# Tuning a nanobody against a DUF1858 domain, one side chain at a time

A proline, its ring offering a small nonpolar surface between charged neighbours, marks this site on a DUF1858 domain-containing protein from a Marinimicrobia bacterium. The binder is a 120-residue nanobody. All structures and outcomes here come from computation, not from measured affinities.

Target, possibly one domain of the full protein: MDLSPEITIEELVERYPELVGPLSEEGIVCLVCGEPTWGTLRDKIEEKGLDVGRIMMKLKQYLRESRGKI

Starting nanobody: QVQLVESGGGLVQAGGSLRLSCAASGSVSRISGAGWYRQAPGKQREVVATSYSGEPAEYADSVKGRFTISRDNDKNTVDLQMNNLKPEDTADYYCRALLLLEGGGIAYYWGQGTQVTVSS

Residues are numbered sequentially along each chain, not by an antibody scheme.

In the starting model, the target's Pro17 is covered by the binder's Ser32 in CDR1 and by Leu98, Leu100 and Ile106 in CDR3. Nearby, the binder's Arg30 pairs with the target's Glu14. Toward the target's C-terminus, its Ser66 meets the binder's Arg96 and Tyr108, its Arg67 meets Tyr52, and its Ile70 meets framework Val47.

Each mutant carries one substitution in the binder and is compared with the parent sequence, meaning the best design up to that point.

## 1. Leu98→Ile

Against the parent sequence, Leu98→Ile is predicted to give a poorer binder. Leu98, in CDR3, rests against the target's Pro17 and Glu18, whereas the mutant cannot be placed reliably on the target. Isoleucine is just as large and greasy but branches closer to the backbone, so shape probably matters here. Leucine stays.

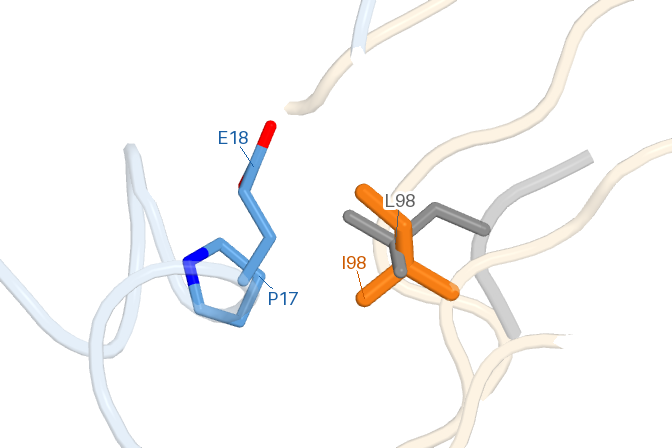
Leu98→Ile beside the target's Pro17 and Glu18, with the old side chain in gray, the new one in orange and target residues in blue. The close-ups each come from a single predicted structure, whose polar contacts are dashed; only those that persist from model to model count as bonds in the text.

## 2. Tyr108→His

Tyr108→His likely makes the binder tighter than the parent sequence, by prediction. In CDR3, tyrosine hydrogen-bonds to the target's Glu18 and to the backbone of Ser66, against which it also lies. Histidine gives up Glu18, keeps the Ser66 contacts and adds a hydrogen bond to the serine side chain. The smaller polar ring may fit this spot more comfortably. His108 is carried forward.

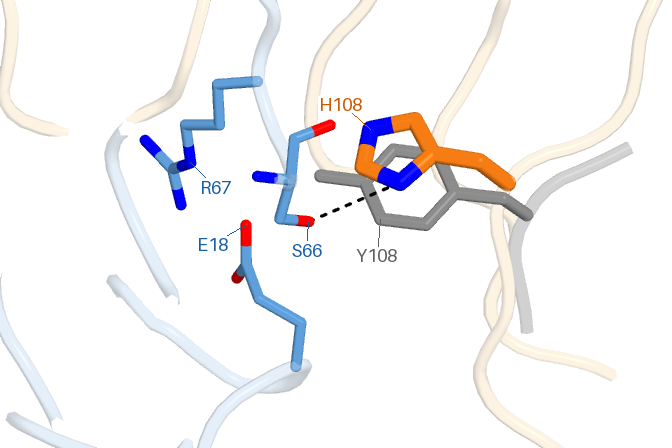
Tyr108→His with the target's Glu18, Ser66 and Arg67.

## 3. Glu58→Tyr

With Glu58→Tyr, the modelled binder falls far short of the parent sequence. Glu58, in CDR2, only grazes the target's Lys69 and Ile70, yet the mutant has no dependable docked position. A rigid ring may be hard to accommodate there, though such slight contacts do not explain so large a loss.

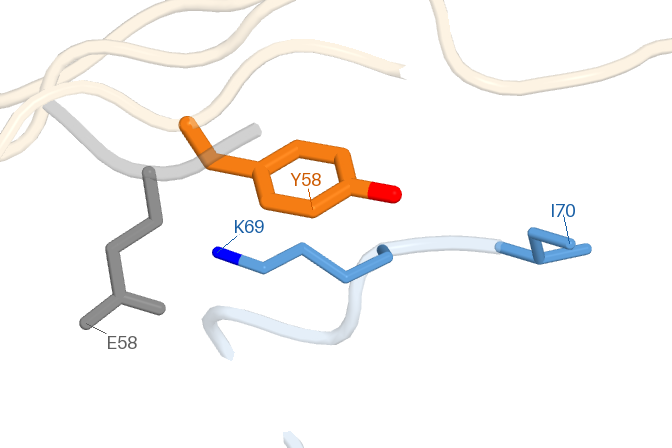
Glu58→Tyr near the target's Lys69 and Ile70.

## 4. Tyr52→Val

Compared with the parent sequence, Tyr52→Val is expected to leave a much poorer binder. The CDR2 tyrosine lies against the target's Arg67, and with valine the complex becomes uncertain. Aromatic rings make good partners for arginine, offering a broad face that a short, branched side chain probably cannot replace.

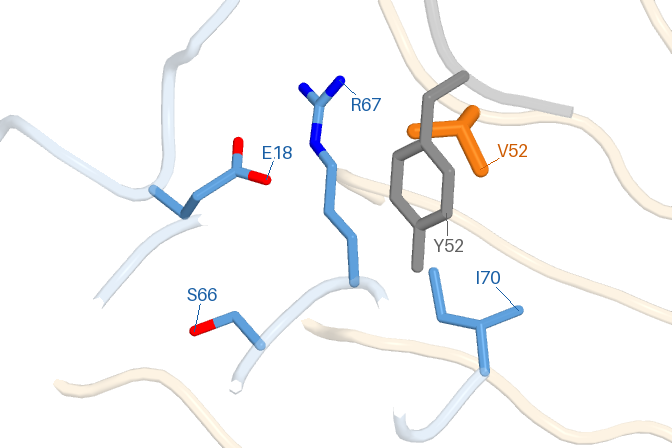
Tyr52→Val with the target's Glu18, Ser66, Arg67 and Ile70.

## 5. Leu98→Lys

Leu98→Lys makes predicted binding far looser than in the parent sequence. Lysine might seem a natural partner for the target's Glu18, but no reliable arrangement emerges. Leucine also covers Pro17, and putting a charge against that nonpolar ring plausibly costs more than a salt bridge could repay.

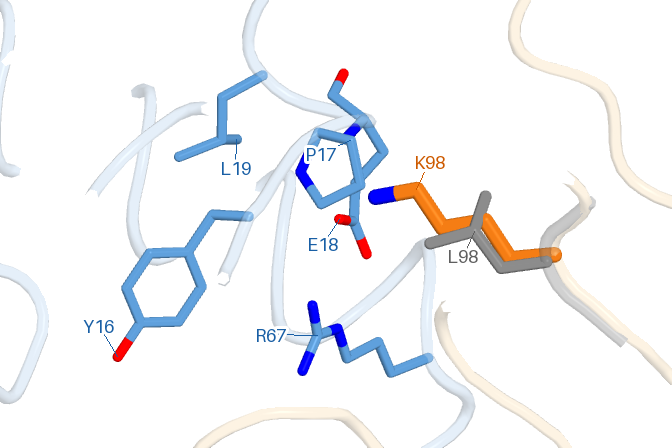
Leu98→Lys laid onto the earlier design's pose, around the target's Pro17, Glu18 and Arg67.

## 6. Leu98→Gln

The Leu98→Gln mutant is computed to underperform the parent sequence by a wide margin. Leucine's fit against the target's Pro17 and Glu18 again gives way to an unresolved complex. Glutamine is neutral, so avoiding a charge is not enough; the position seems to need a nonpolar tip.

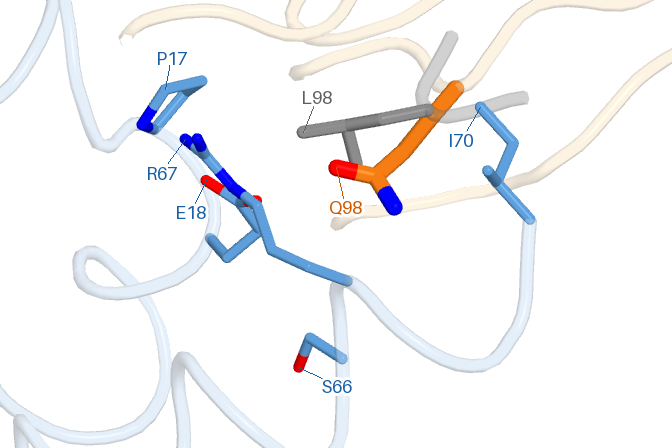
Leu98→Gln among the target's Pro17, Glu18, Ser66, Arg67 and Ile70.

## 7. Glu58→Lys

Against the parent sequence, Glu58→Lys is predicted to yield a better binder. Where glutamate brushes the target's Lys69 and Ile70, lysine settles against Ile70, and the binder's Thr50 joins it there. Simple charge pairing is an unlikely reason, since Lys69 is also positive. Lysine's flexible hydrocarbon stem may instead reach the isoleucine in a way tyrosine's ring cannot. Lys58 joins His108 in the parent sequence.

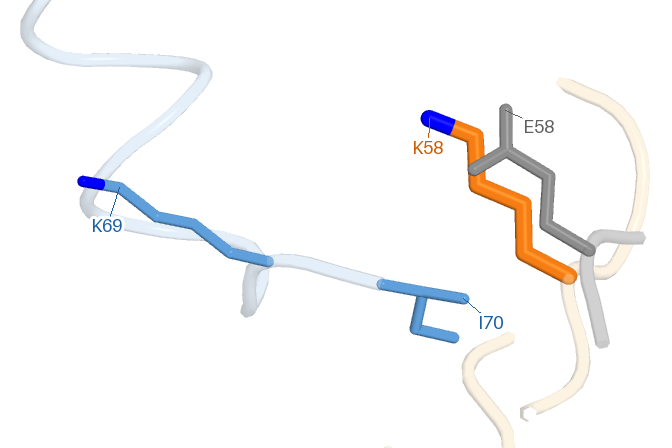
Glu58→Lys near the target's Lys69 and Ile70.

## 8. Gly54→Glu

Gly54→Glu likely leaves the modelled binder far looser than the parent sequence. This CDR2 glycine hydrogen-bonds through its backbone to the target's Arg15, while the mutant finds no convincing placement. Glutamate could in principle pair with Arg15, but repulsion from the target's adjacent Glu14 may outweigh that.

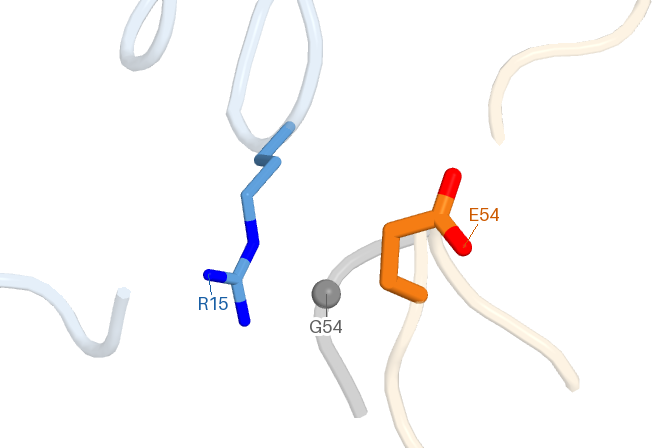
Gly54→Glu laid onto the earlier design's pose, beside the target's Arg15.

## 9. Lys58→Val

With Lys58→Val, the binder is predicted to lag far behind the parent sequence. Valine makes no lasting contact with the target, and the binder's Val47 and Thr50 also lose hold of Ile70. His108 regains its intermittent hydrogen bond to the Ser66 side chain, without rescuing the design. Valine is nonpolar but apparently too short to stand in for lysine.

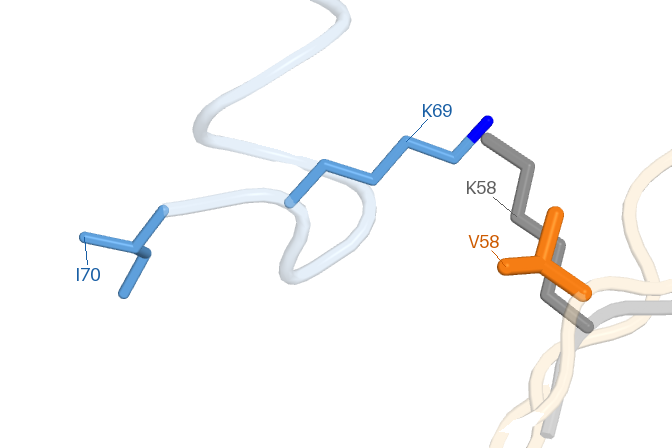
Lys58→Val near the target's Lys69 and Ile70.

## 10. Gly54→Phe

Relative to the parent sequence, Gly54→Phe is expected to produce a better binder. In place of glycine's backbone hydrogen bond to the target's Arg15, the ring lies across Glu14 and Arg15, whose stems offer nonpolar surface.

There are costs. The binder's Ser32 leaves Pro17, its Ser53 loses contact with Arg15 and a backbone hydrogen bond to Arg67, and its Glu55 comes close to the target's like-charged Asp2. The ring's packing presumably outweighs these, and Phe54 is carried forward.

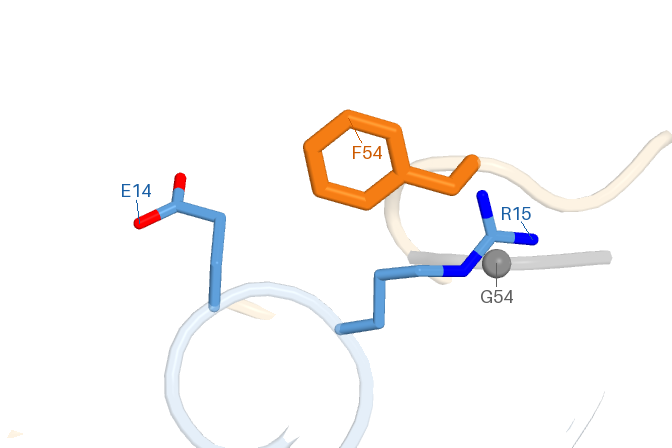
Gly54→Phe with the target's Glu14 and Arg15.

## 11. Tyr52→His

Tyr52→His makes the binder much looser than the parent sequence in the prediction. Tyrosine's contact with the target's Arg67 has no trustworthy counterpart in the mutant. Histidine is aromatic too, but may be too small to cover the arginine in the same way.

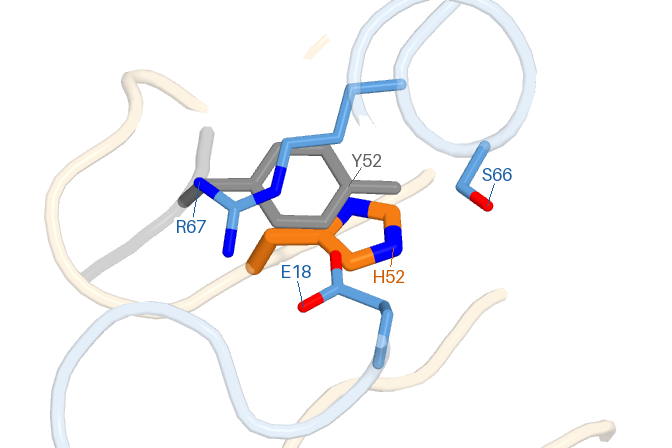
Tyr52→His with the target's Glu18, Ser66 and Arg67.

## 12. Leu98→Pro

The Leu98→Pro mutant performs far below the parent sequence in the calculation, and its position on the target is unclear. Proline lacks leucine's reach toward the target's Pro17 and Glu18. It also restricts the backbone and removes an amide hydrogen, which may distort CDR3.

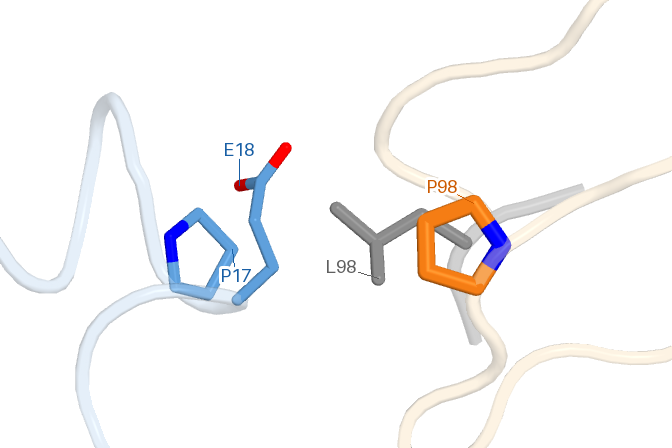
Leu98→Pro laid onto the earlier design's pose, beside the target's Pro17 and Glu18.

## 13. Tyr52→Phe

Against the parent sequence, Tyr52→Phe is predicted to give a much poorer binder. Only a hydroxyl is removed, yet the complex no longer takes a reliable form. That suggests the ring alone is insufficient, although tyrosine's packing against the target's Arg67 does not reveal why the hydroxyl should matter.

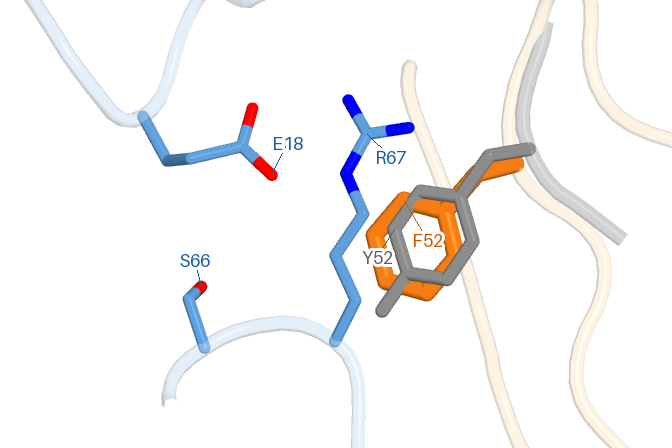
Tyr52→Phe with the target's Glu18, Ser66 and Arg67.

## 14. Tyr52→Gln

Tyr52→Gln is expected to make the binder far looser than the parent sequence. Glutamine offers hydrogen bonding but no ring to lay against the target's Arg67, and its complex is poorly defined. Taken with valine, histidine and phenylalanine, this suggests the position needs both the large ring and its polar tip.

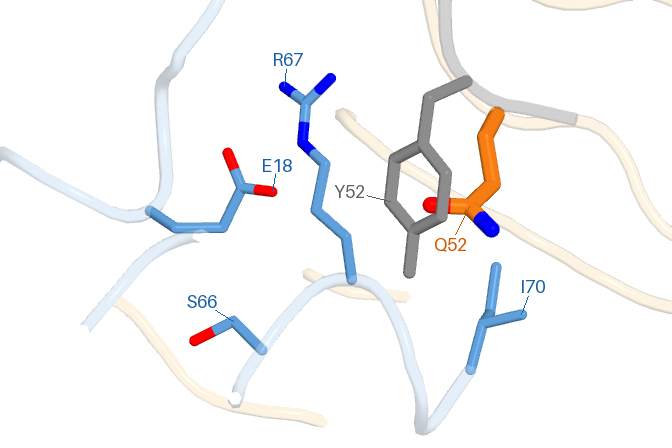
Tyr52→Gln with the target's Glu18, Ser66, Arg67 and Ile70.

## 15. Phe54→Trp

With Phe54→Trp, the modelled binder badly underperforms the parent sequence. Phenylalanine lies across the target's Glu14 and Arg15, but the tryptophan mutant has no credible docking. The fused rings are probably too bulky, so more aromatic surface need not help.

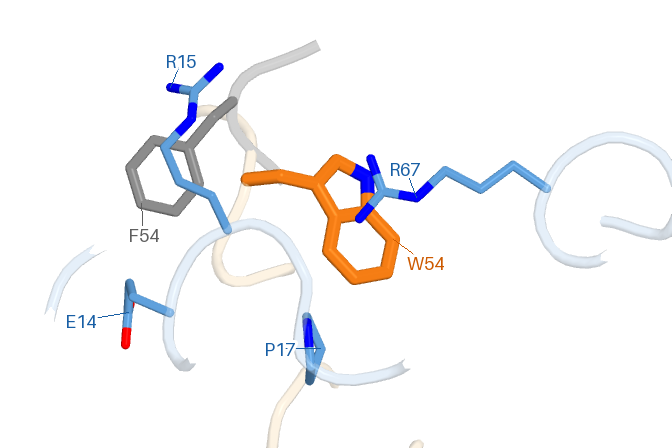
Phe54→Trp among the target's Glu14, Arg15, Pro17 and Arg67.

## 16. Leu100→Gln

Compared with the parent sequence, Leu100→Gln is predicted to leave a poorer binder. Both side chains touch the target's Pro17 from CDR3. Elsewhere, the binder's Glu55 moves away from Asp2 and forms a salt bridge with Arg67, which looks helpful. The net loss suggests that a polar amide is a weaker cover for proline, even when the contact survives.

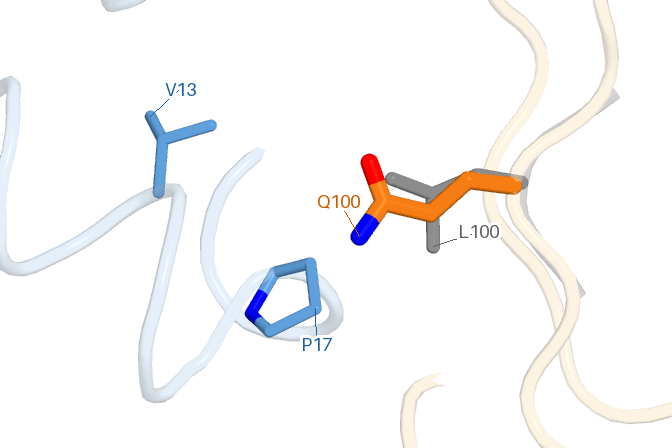
Leu100→Gln with the target's Val13 and Pro17.

## 17. Tyr59→Glu

Tyr59→Glu makes predicted binding neither appreciably tighter nor looser than in the parent sequence. Either CDR2 residue only skims the target's Ile70, which probably explains why so large a chemical change matters so little. Tyrosine is retained.

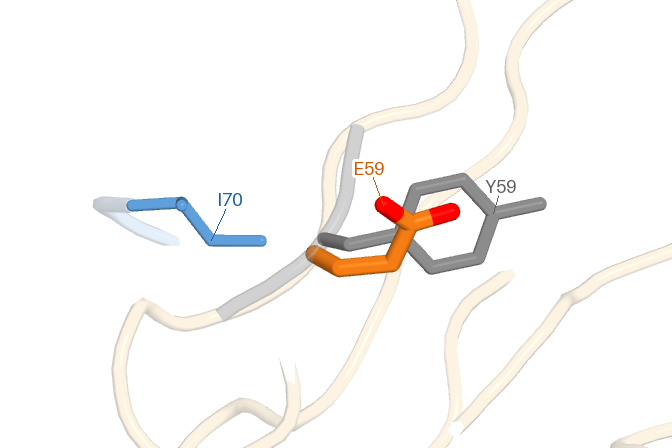
Tyr59→Glu near the target's Ile70.

## 18. Arg30→Ile

The Arg30→Ile mutant is computed to underperform the parent sequence. Arginine reaches from CDR1 to form a salt bridge with the target's Glu14, while isoleucine keeps no consistent contact. Losing both reach and positive charge is the likely cause.

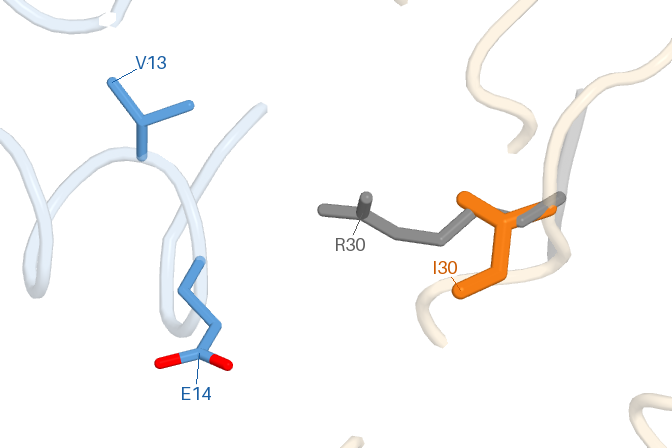
Arg30→Ile with the target's Val13 and Glu14.

## 19. Arg96→Thr

Against the parent sequence, Arg96→Thr is predicted to give a far poorer binder. The CDR3 arginine hydrogen-bonds to the backbone of the target's Ser66, and the mutant cannot be positioned with any assurance. Threonine can donate a hydrogen bond too, but is probably too short to make this one.

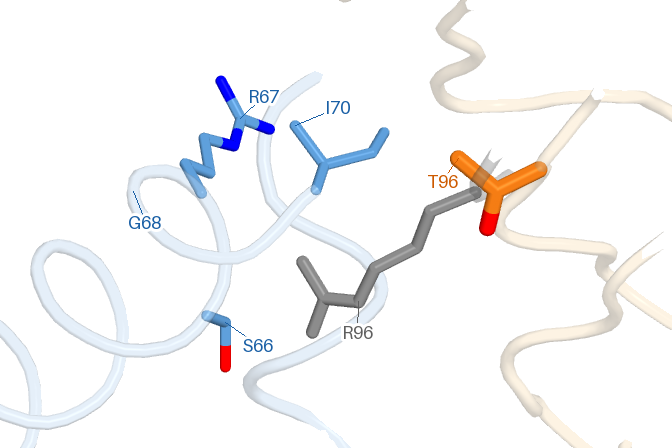
Arg96→Thr with the target's Ser66, Arg67, Gly68 and Ile70.

## What this target wants from a binder

The best design overall is mutant 10, which combines Tyr108→His, Glu58→Lys and Gly54→Phe. It is predicted to be far better than the starting nanobody, though its modelled interface is only moderately certain.

Final nanobody: QVQLVESGGGLVQAGGSLRLSCAASGSVSRISGAGWYRQAPGKQREVVATSYSFEPAKYADSVKGRFTISRDNDKNTVDLQMNNLKPEDTADYYCRALLLLEGGGIAHYWGQGTQVTVSS

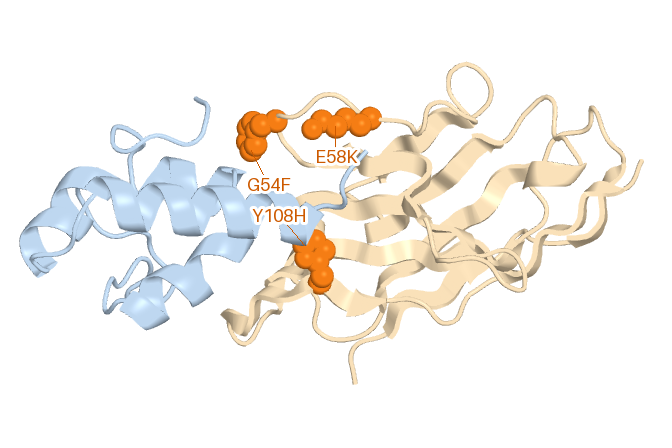
The whole final complex, with the target in pale blue, the binder in pale orange and the side chains that differ from the start as orange spheres.

Over the target's Pro17, the predictions favor nonpolar cover from the binder's Leu98 and Leu100, with leucine's particular shape mattering at 98. Ile106 lies against Pro17 and Val20 but is untested. At the target's Glu14 and Arg15, they favor Arg30 for its salt bridge and Phe54 for a flat ring of moderate size.

Toward the target's C-terminus, they favor the long donor Arg96 and the compact polar ring of His108 at Ser66, and specifically Tyr52 against Arg67. At Ile70, they favor the long, flexible Lys58 alongside Val47. Binder position 59 appears tolerant, on the evidence of one substitution.

The predictions argue against polar side chains at binder positions 98 and 100, proline at 98, glutamate or tryptophan at 54, tyrosine or valine at 58, and shortening either Arg30 or Arg96. Even conservative swaps deserve caution, since isoleucine at 98 and phenylalanine at 52 are both predicted to weaken binding.